Tuning a minibinder against a bacterial stress-response A/B barrel protein

The surface this binder covers is mainly one exposed helix of a bacterial stress-response A/B barrel domain-containing protein. Glutamates lie toward one end of the helix, arginines and a lysine toward the other, and a strip of valine, isoleucine and leucine runs among them. The binder, a 92-residue helical protein, lays its first two helices against this face.

Target sequence: MIHHLKLIHLKPGLPAQTVEEVMVESRIRILKIQDVLSLACGKKIPGKEETPHDLFLALEFENSLKRTAAFDHPLYQQFEAQVLKPNAQKIEVLEFEMDPGKDVRFS

Starting binder: SNQAREYIQIGSNILRYAVEAAQRGPASLLIEAAQRHVTELGQDLEQYGKPEDAARFNEWLSDANHVFDLLKAGNPEAKEEFEKAVKKYLGQ

Predicted complex (target, then binder):
């Protein structure tokens, strides 16, 4: 299983409504892409000015073939061009391999 | 035949997201965005899909828009009506 993180530094001066629109659009547009297992989107905790990242997107994929197929999907490319690029100053990408059979789940 | 089911599944996932968000509080921005994207799925299917698939999706879309109307009104029946639509179009 692959975990893909986008750490996003937004352009300065975006209205709070635009930030919410970015998150809503991210969730809805990724829901249309079959090869993505899950998406999480979150904002920086208020008062953490020392970190440059304003939001993150976390995508999960079953394997690297599914990840590549998802990112090659025309709807993903539209999402990046229409939602991310217009609003992001910089995007940092981190990817991790996961072993879900060994992870701990709290109930 | 399967294309209508695929589009209805995607639309239902978007509608579920809106239903669940509305349970946690006001979600007007999300509800409007969800409805726009679901409407766009129908437009795509009408333009590029088979007439029978578009007609089947439009049957679901009518029920989905009723759910969107309930969400916009803050009506708690929205979740129940959503679940009915899931059973009607996607089965178990």
């Amino acid at each position: 299983m692959i975990h893909h993180l986008k750490l996003i530094h937004l352009k300065p001066g975006l209205p709070a409504q635009t930030v919410e629109e970015v998150m809503v659009e991210s969730r809805i547009r990724i829901l249309k892409i079959q090869d993505v297992l899950s998406l999480a989107c979150g904002k920086k905790i208020p008062g953490k000015e020392e970190t440059p990242h304003d939001l993150f997107l976390a995508l999960e994929f079953e394997n690297s073939l599914k990840r590549t197929a998802a990112f090659d999907h025309p709807l993903y490319q539209q999402f990046e061009a229409q939602v991310l690029k217009p609003n992001a100053q910089k995007i940092e990408v981190l990817e991790f391999e996961m072993d879900p059979g060994k992870d701990v789940r709290f109930s | 035949s399967n294309q209508a089911r695929e589009y209805i599944q995607i639309g239902s996932n978007i509608l579920r997201y809106a239903v669940e968000a509305a349970q946690r509080g006001p979600a007007s921005l999300l509800i409007e965005a969800a409805q726009r994207h679901v409407t766009e799925l129908g437009q795509d299917l009408e333009q590029y899909g088979k007439p029978e698939d578009a007609a089947r999706f439009n049957e679901w879309l009518s029920d989905a828009n009723h759910v969107f109307d309930l969400l916009k009104a803050g009506n708690p029946e929205a979740k129940e009506e959503f679940e009915k639509a899931v059973k009607k179009y996607l089965g178990q």

All structures and effects on binding here come from computation, with nothing measured in an experiment. Mutations always refer to the binder, and each candidate is made from the running best and compared with it.

The first candidate is His37→Asn. This second-helix histidine hydrogen bonds to target Glu25 and Lys32 and packs against Glu25, Ile28, Arg29 and Lys32. The mutation is predicted to strengthen binding, so it becomes the running best. Asn37 keeps the hydrogen bonds but packs only on Ile28 and Lys32, while binder Tyr17 loses its hydrogen bond to target Arg27. An amide can both donate and accept, which suits a place between an acid and a base, though these contacts do not explain the gain.

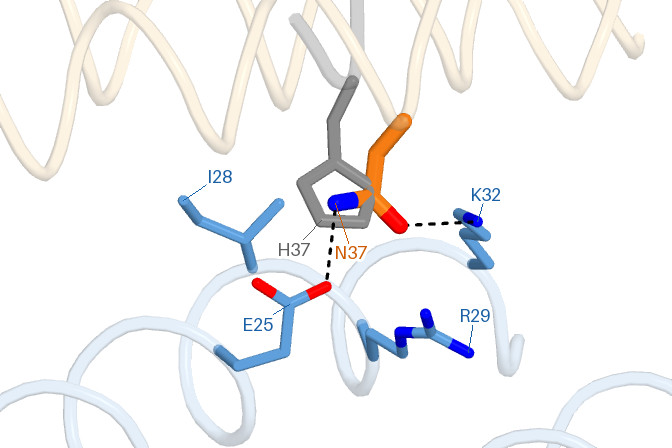
His37→Asn beside target Glu25, Ile28, Arg29 and Lys32, with the old side chain gray, the new one orange and the target's residues blue. These views use one predicted model apiece and draw its polar contacts as dashes; the discussion ignores those that don't recur across predictions.

Trp60→Phe changes a third-helix residue that has no steady contact with the target. Predicted affinity is essentially unchanged, and the running best stays. The smaller ring makes no steady contact either, which probably accounts for the indifference.

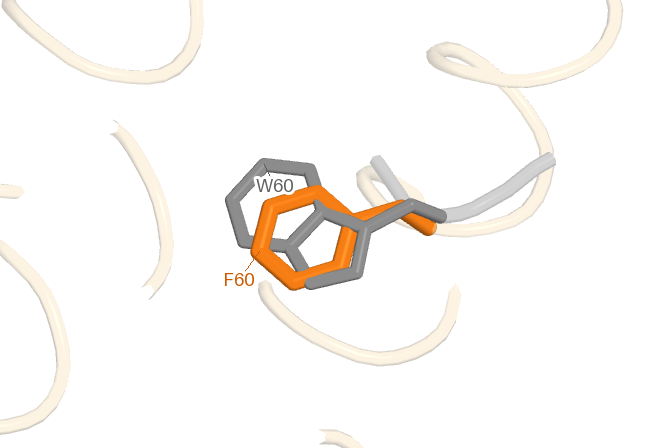
Trp60→Phe, with no target residue close enough to draw.

Asn2→Gly removes a side chain from the binder's N-terminal loop, also clear of the target. The calculation has no real preference, and Asn2 is kept. Glycine allows more backbone freedom but adds nothing to the interface.

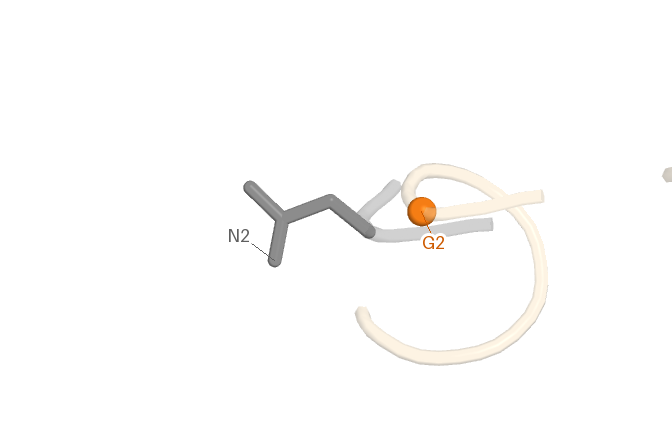
Asn2→Gly, with no target residue in drawing range.

Next is Asn13→Arg/Leu29→Ile/Asn37→His. Asn13, in the first helix, grazes target Leu31. Leu29, in the second, rests on target Glu20, Glu21 and Val24, and Asn37 bridges Glu25 and Lys32. The combination is predicted to weaken binding and is dropped. Arg13 hydrogen bonds to the backbone of Leu31 and His37 regains its original contacts, but Ile29 only brushes target Gln17, Glu20 and Glu21, and binder Ile14 comes off Leu31. Lost packing may outweigh the new bond, although no single mutation can be blamed.

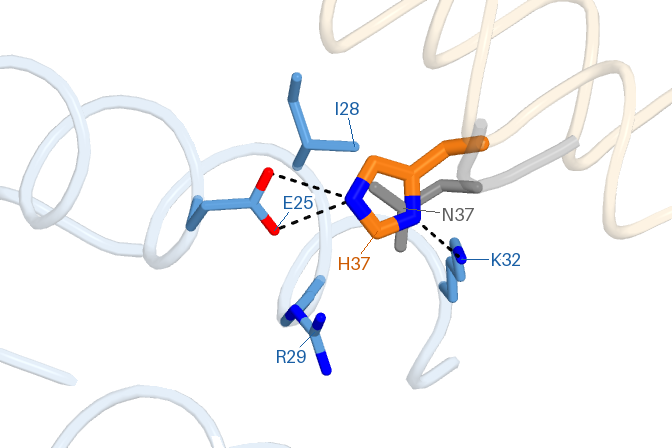
Asn37→His with target Glu25, Ile28, Arg29 and Lys32.

Ile10→Trp enlarges a first-helix side chain that lies against target Lys32. Predicted affinity decreases sharply, so isoleucine stays. For all its size, Trp10 makes only glancing contact with target Leu31, Lys32 and Leu75. The hydrocarbon stem of a lysine is a useful packing surface, and a compact aliphatic group seems to fit it better than a broad, rigid indole.

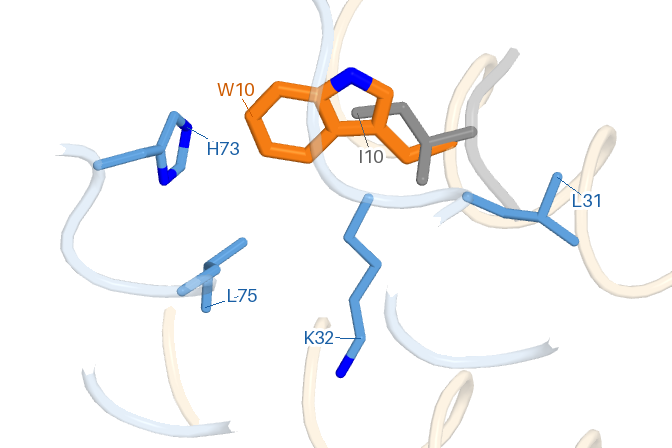
Ile10→Trp near target Leu31, Lys32, His73 and Leu75.

Asn37→Ser shortens the residue that links target Glu25 and Lys32 and packs on Ile28 and Lys32. This is strongly disfavored by the calculation. Ser37 retains only the hydrogen bond to Lys32, and new packing of binder Leu30 on Ile28 does not compensate. Serine is probably too short to span the site.

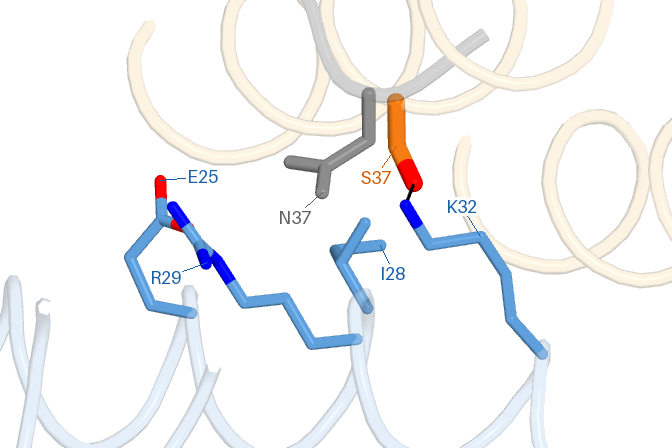
Asn37→Ser among target Glu25, Ile28, Arg29 and Lys32.

Ile14→Val/Tyr17→Arg/Asn37→Ile alters all the main binder residues around target Ile28. Ile14 also covers Leu31 and Lys32, Tyr17 covers Arg27 and Leu31, and Asn37 supplies the polar bridge. The set is expected to reduce affinity greatly, and no reliable bound structure emerges. Valine offers less surface, arginine would put a positive charge near target Arg27, and an isoleucine side chain cannot hydrogen bond. Any of these could contribute.

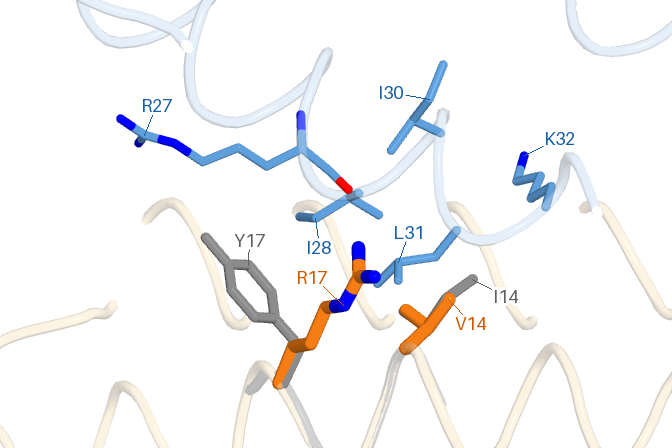
Tyr17→Arg and Ile14→Val laid onto the earlier design's pose, with target Arg27, Ile28, Ile30, Leu31 and Lys32.

Arg36→Glu reverses the charge of a second-helix residue that forms a salt bridge with target Glu25. It is predicted to impair binding, and arginine remains. Glu36 sits close to Glu25, so the likely cause is the exchange of an attraction for a repulsion.

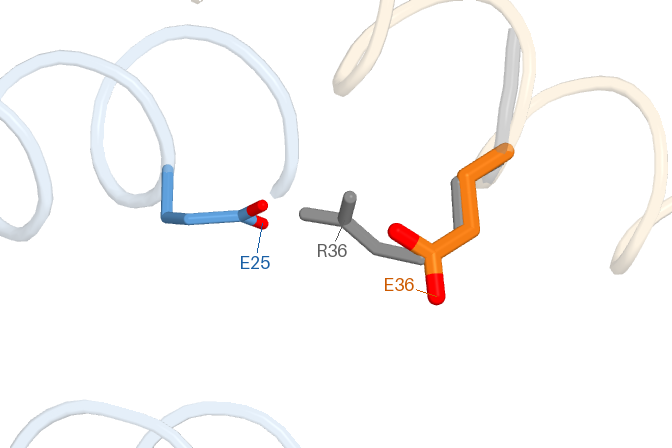
Arg36→Glu next to target Glu25.

Leu30→Trp/Ala34→Met/Leu41→Tyr adds bulk along the second helix, where Leu30 packs on target Val24, Ala34 just reaches Ile28, and Leu41 leans on Lys32. Predicted affinity falls steeply. The calculation cannot place this binder with confidence, so there are no new contacts to read. The larger side chains may keep the helices from seating together, but their separate effects are unknown.

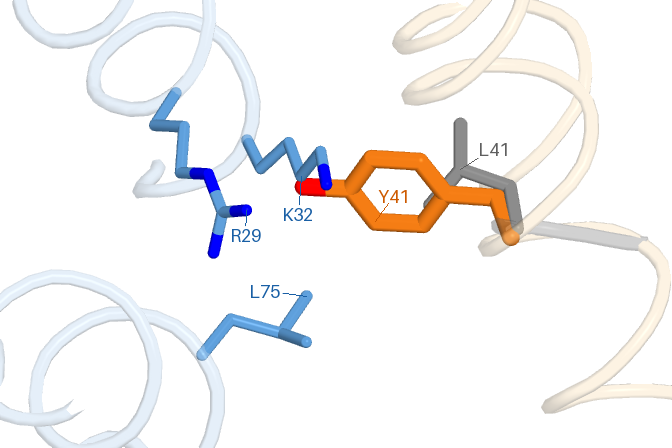
Leu41→Tyr laid onto the earlier design's pose, with target Arg29, Lys32 and Leu75.

Asn37→Gln lengthens the amide between target Glu25 and Lys32 by one methylene. The calculation disfavors it, and Asn37 stays. Gln37 bonds to Lys32 and packs on target Ile28 and Arg29, but misses Glu25. Binder Leu30 gains packing on Ile28 while Ile14 loses it. Since the functional group is the same, the difference probably lies in where the longer chain puts it.

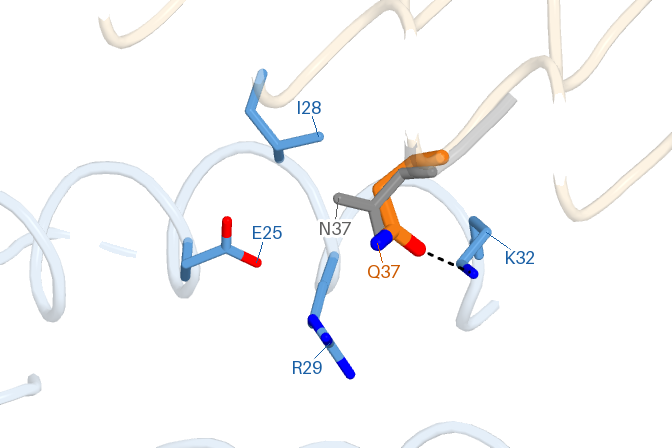
Asn37→Gln with target Glu25, Ile28, Arg29 and Lys32.

In Asn13→Leu/Ile14→Phe/Ala34→Leu, the outgoing Asn13 and Ala34 lightly touch target Leu31 and Ile28 respectively, and Ile14 packs on Ile28, Leu31 and Lys32. Binding is predicted to weaken greatly, and the model finds no dependable pose. Extra hydrophobic surface helps only where it fits, and crowding around Ile28 is a plausible but unconfirmed explanation.

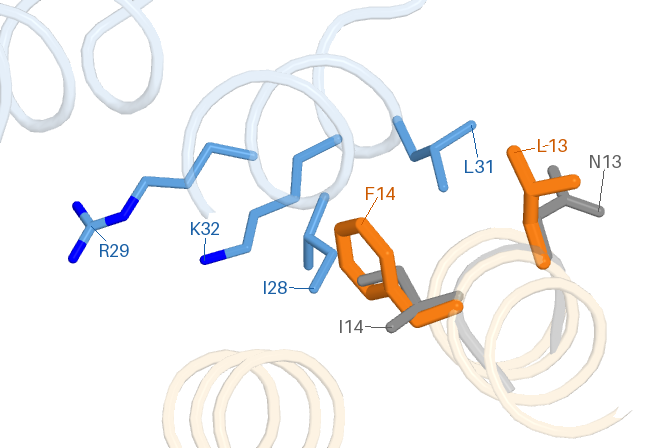
Ile14→Phe and Asn13→Leu laid onto the earlier design's pose, with target Ile28, Arg29, Leu31 and Lys32.

Asn37→Leu replaces the hydrogen-bonding partner of target Glu25 and Lys32 with a hydrocarbon of similar shape. This is expected to reduce affinity severely, and it alone is enough to leave the complex without a confident structure. Leucine would cover charged groups while offering them no partner, which suggests that polarity matters here as well as size.

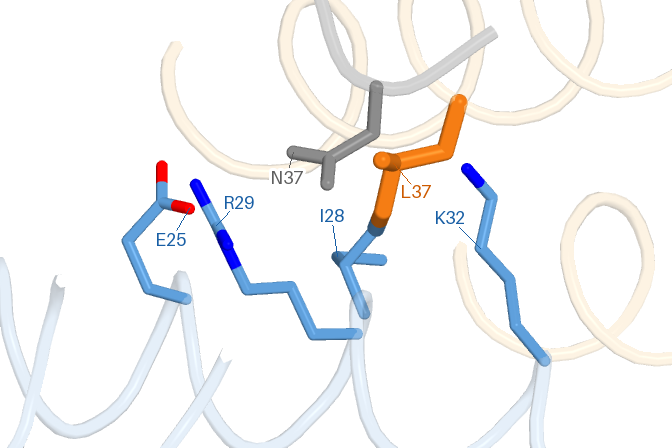
Asn37→Leu against target Glu25, Ile28, Arg29 and Lys32.

Leu30→Ala trims the second-helix residue that packs on target Val24. Predicted affinity increases, and the running best now carries Ala30 and Asn37. Ala30 only skims target Val24 and Ile28, and binder Tyr17 stops packing on Leu31. The contacts do not account for the improvement. A smaller side chain may let the helices settle more comfortably, and alanine is also a good helix former.

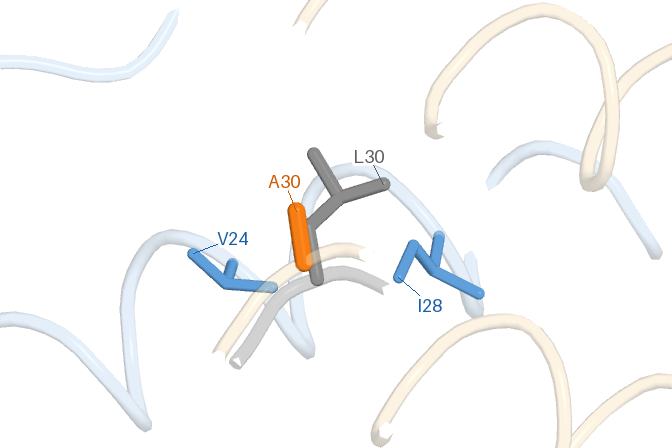
Leu30→Ala facing target Val24 and Ile28.

Leu29→Tyr/Ala34→Ile/Asn37→Glu changes the leucine on target Glu20, Glu21 and Val24, the alanine at the edge of Ile28, and the bridge between Glu25 and Lys32. The calculation disfavors it heavily and yields no trustworthy pose. Glu37 could pair with Lys32 but would also face the negative Glu25, and the other mutations add bulk. Their shares of the loss cannot be separated.

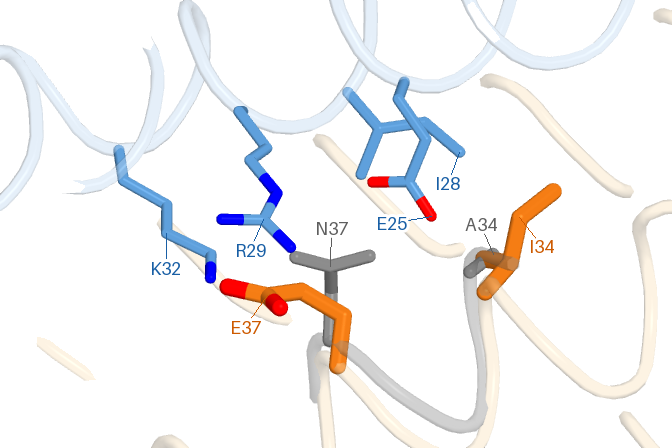
Asn37→Glu and Ala34→Ile laid onto the earlier design's pose, with target Glu25, Ile28, Arg29 and Lys32.

Trp60→Phe comes up again, now with Ala30 present and Trp60 still off the interface. Predicted binding stays about level, and tryptophan is retained. As before, Phe60 has no lasting contact with the target.

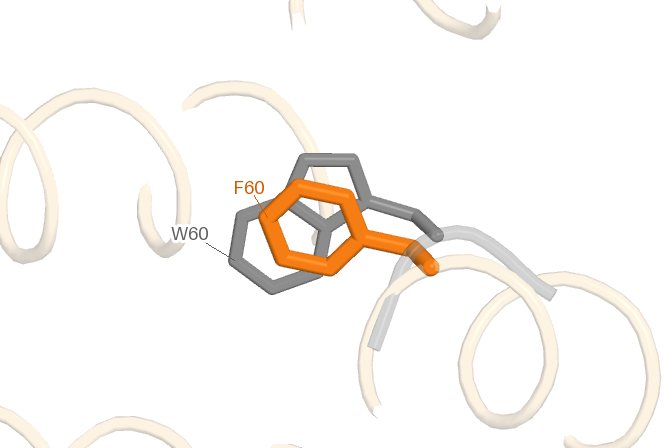
Trp60→Phe in the Ala30 design, with no target residue near enough to show.

Ile10→Trp is also repeated in this background, replacing the isoleucine on target Lys32. It is predicted to impair binding substantially. This time Trp10 does pack on target Lys32 and Leu75, while binder Asn37 gains a hydrogen bond to target Arg29 and loses its packing on Lys32. Tryptophan is thus disfavored whether it packs or merely grazes, perhaps because it disturbs the fit around Lys32.

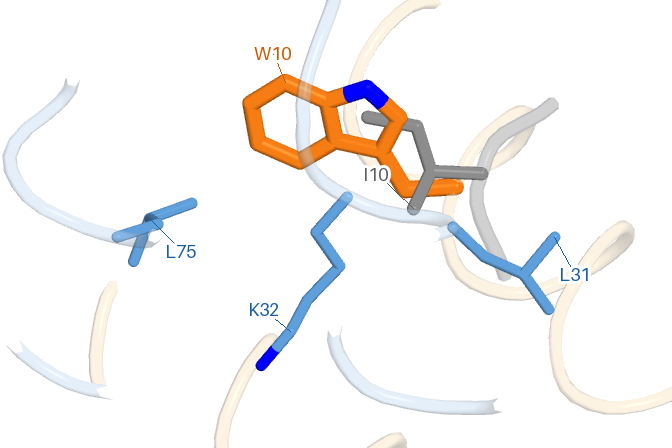
Ile10→Trp with target Leu31, Lys32 and Leu75.

Lys87→Glu reverses a charge in the fourth helix, at a position with no steady target contact. No appreciable change in affinity is predicted, and the running best stands. Glu87 also stays clear of the target, so unlike Arg36→Glu this reversal probably has no close partner to disturb.

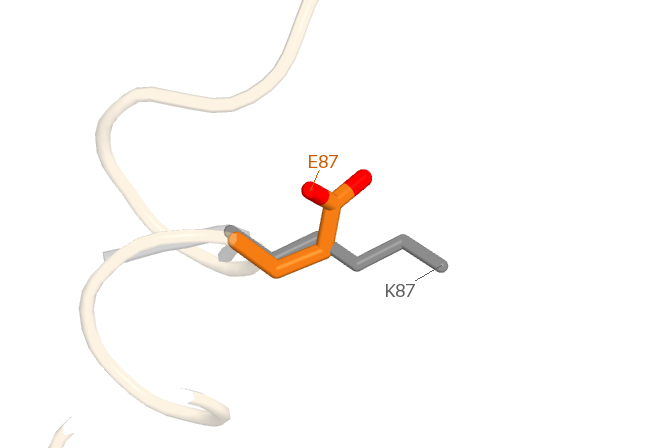
Lys87→Glu, with no target residue close enough to appear.

Leu29→Lys/Ala30→Ser/Glu40→His makes the start of the second helix more polar. Leu29 packs on target Glu20, Glu21 and Val24, Ala30 skims Val24 and Ile28, and Glu40 grazes Lys32. Predicted affinity drops a long way, and the binder adopts a different pose. Lys29 packs on target Met1 and forms a salt bridge with target Asp103, Ser30 brushes target Leu37, and His40 brushes target Arg27 and Leu39. Losing the nonpolar cover over Val24 may help dislodge the binder, though no mutation is isolated.

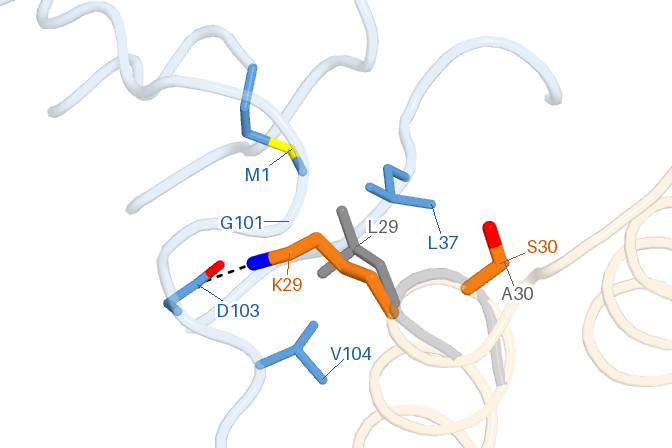
Leu29→Lys and Ala30→Ser, with the old binder laid onto the new pose, near target Met1, Leu37, Gly101, Asp103 and Val104.

Asn37→His/Lys50→Pro/Lys87→Glu combines a change at the bridge between target Glu25 and Lys32 with changes in a loop and the fourth helix, where neither lysine steadily touches the target. The set is predicted to improve binding and becomes the running best. His37 keeps the hydrogen bonds and extends its packing across target Glu25, Ile28, Arg29 and Lys32, while Pro50 and Glu87 stay off the interface. The broader packing may help, and proline may stiffen the loop. Still, Lys87→Glu alone was neutral, Lys50→Pro was never tried alone, and asparagine outdid histidine in the starting design, so the credit goes to the combination.

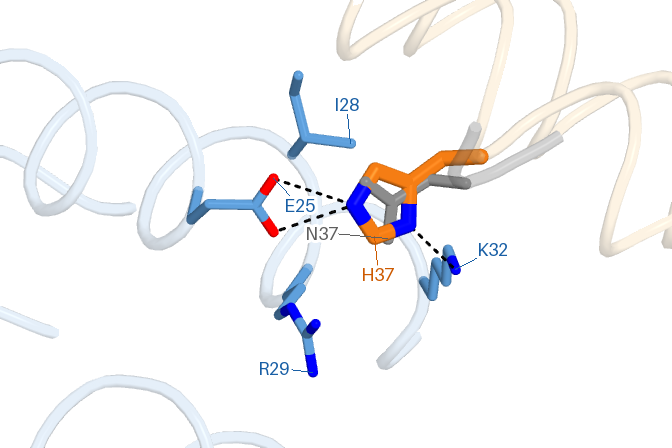
Asn37→His in the Ala30 design, with target Glu25, Ile28, Arg29 and Lys32.

That design is the overall best. It differs from the start by Leu30→Ala/Lys50→Pro/Lys87→Glu, with position 37 back at histidine. Its interface is modelled with confidence, and it is predicted to bind far more strongly than the starting binder.

Final binder: SNQAREYIQIGSNILRYAVEAAQRGPASLAIEAAQRHVTELGQDLEQYGPPEDAARFNEWLSDANHVFDLLKAGNPEAKEEFEKAVEKYLGQ

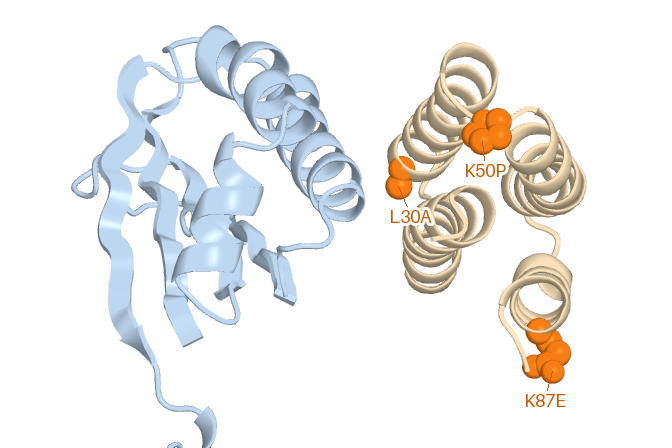
The whole final complex, with the target pale blue, the binder pale orange and the side chains that differ from the start as orange spheres.

For this target, the predictions favor a compact polar residue at binder position 37 that hydrogen bonds to both target Glu25 and Lys32 while packing on Ile28. Histidine and asparagine manage this, and their order appears to depend on the rest of the binder. Serine, glutamine and leucine are disfavored. Next door, Arg36 is preferred to glutamate as a partner for Glu25, even though it ends up near the target's positive Arg29.

Around that polar center, the favored design uses Ile10 on target Lys32, Ile14 across Ile28, Leu31 and Lys32, Tyr17 packed on Arg27 and Ile28 with a hydrogen bond to Arg27, and Leu29 over Glu20, Glu21 and Val24. Positions 14, 17 and 29 were changed only in groups, so their exact requirements are less certain. The predictions favor alanine over leucine at position 30 and are largely indifferent to the single mutations away from the interface. They argue against tryptophan at position 10, against negative charge beside Glu25, and against adding several bulky side chains to the binding face, as in every candidate that enlarged Ala34.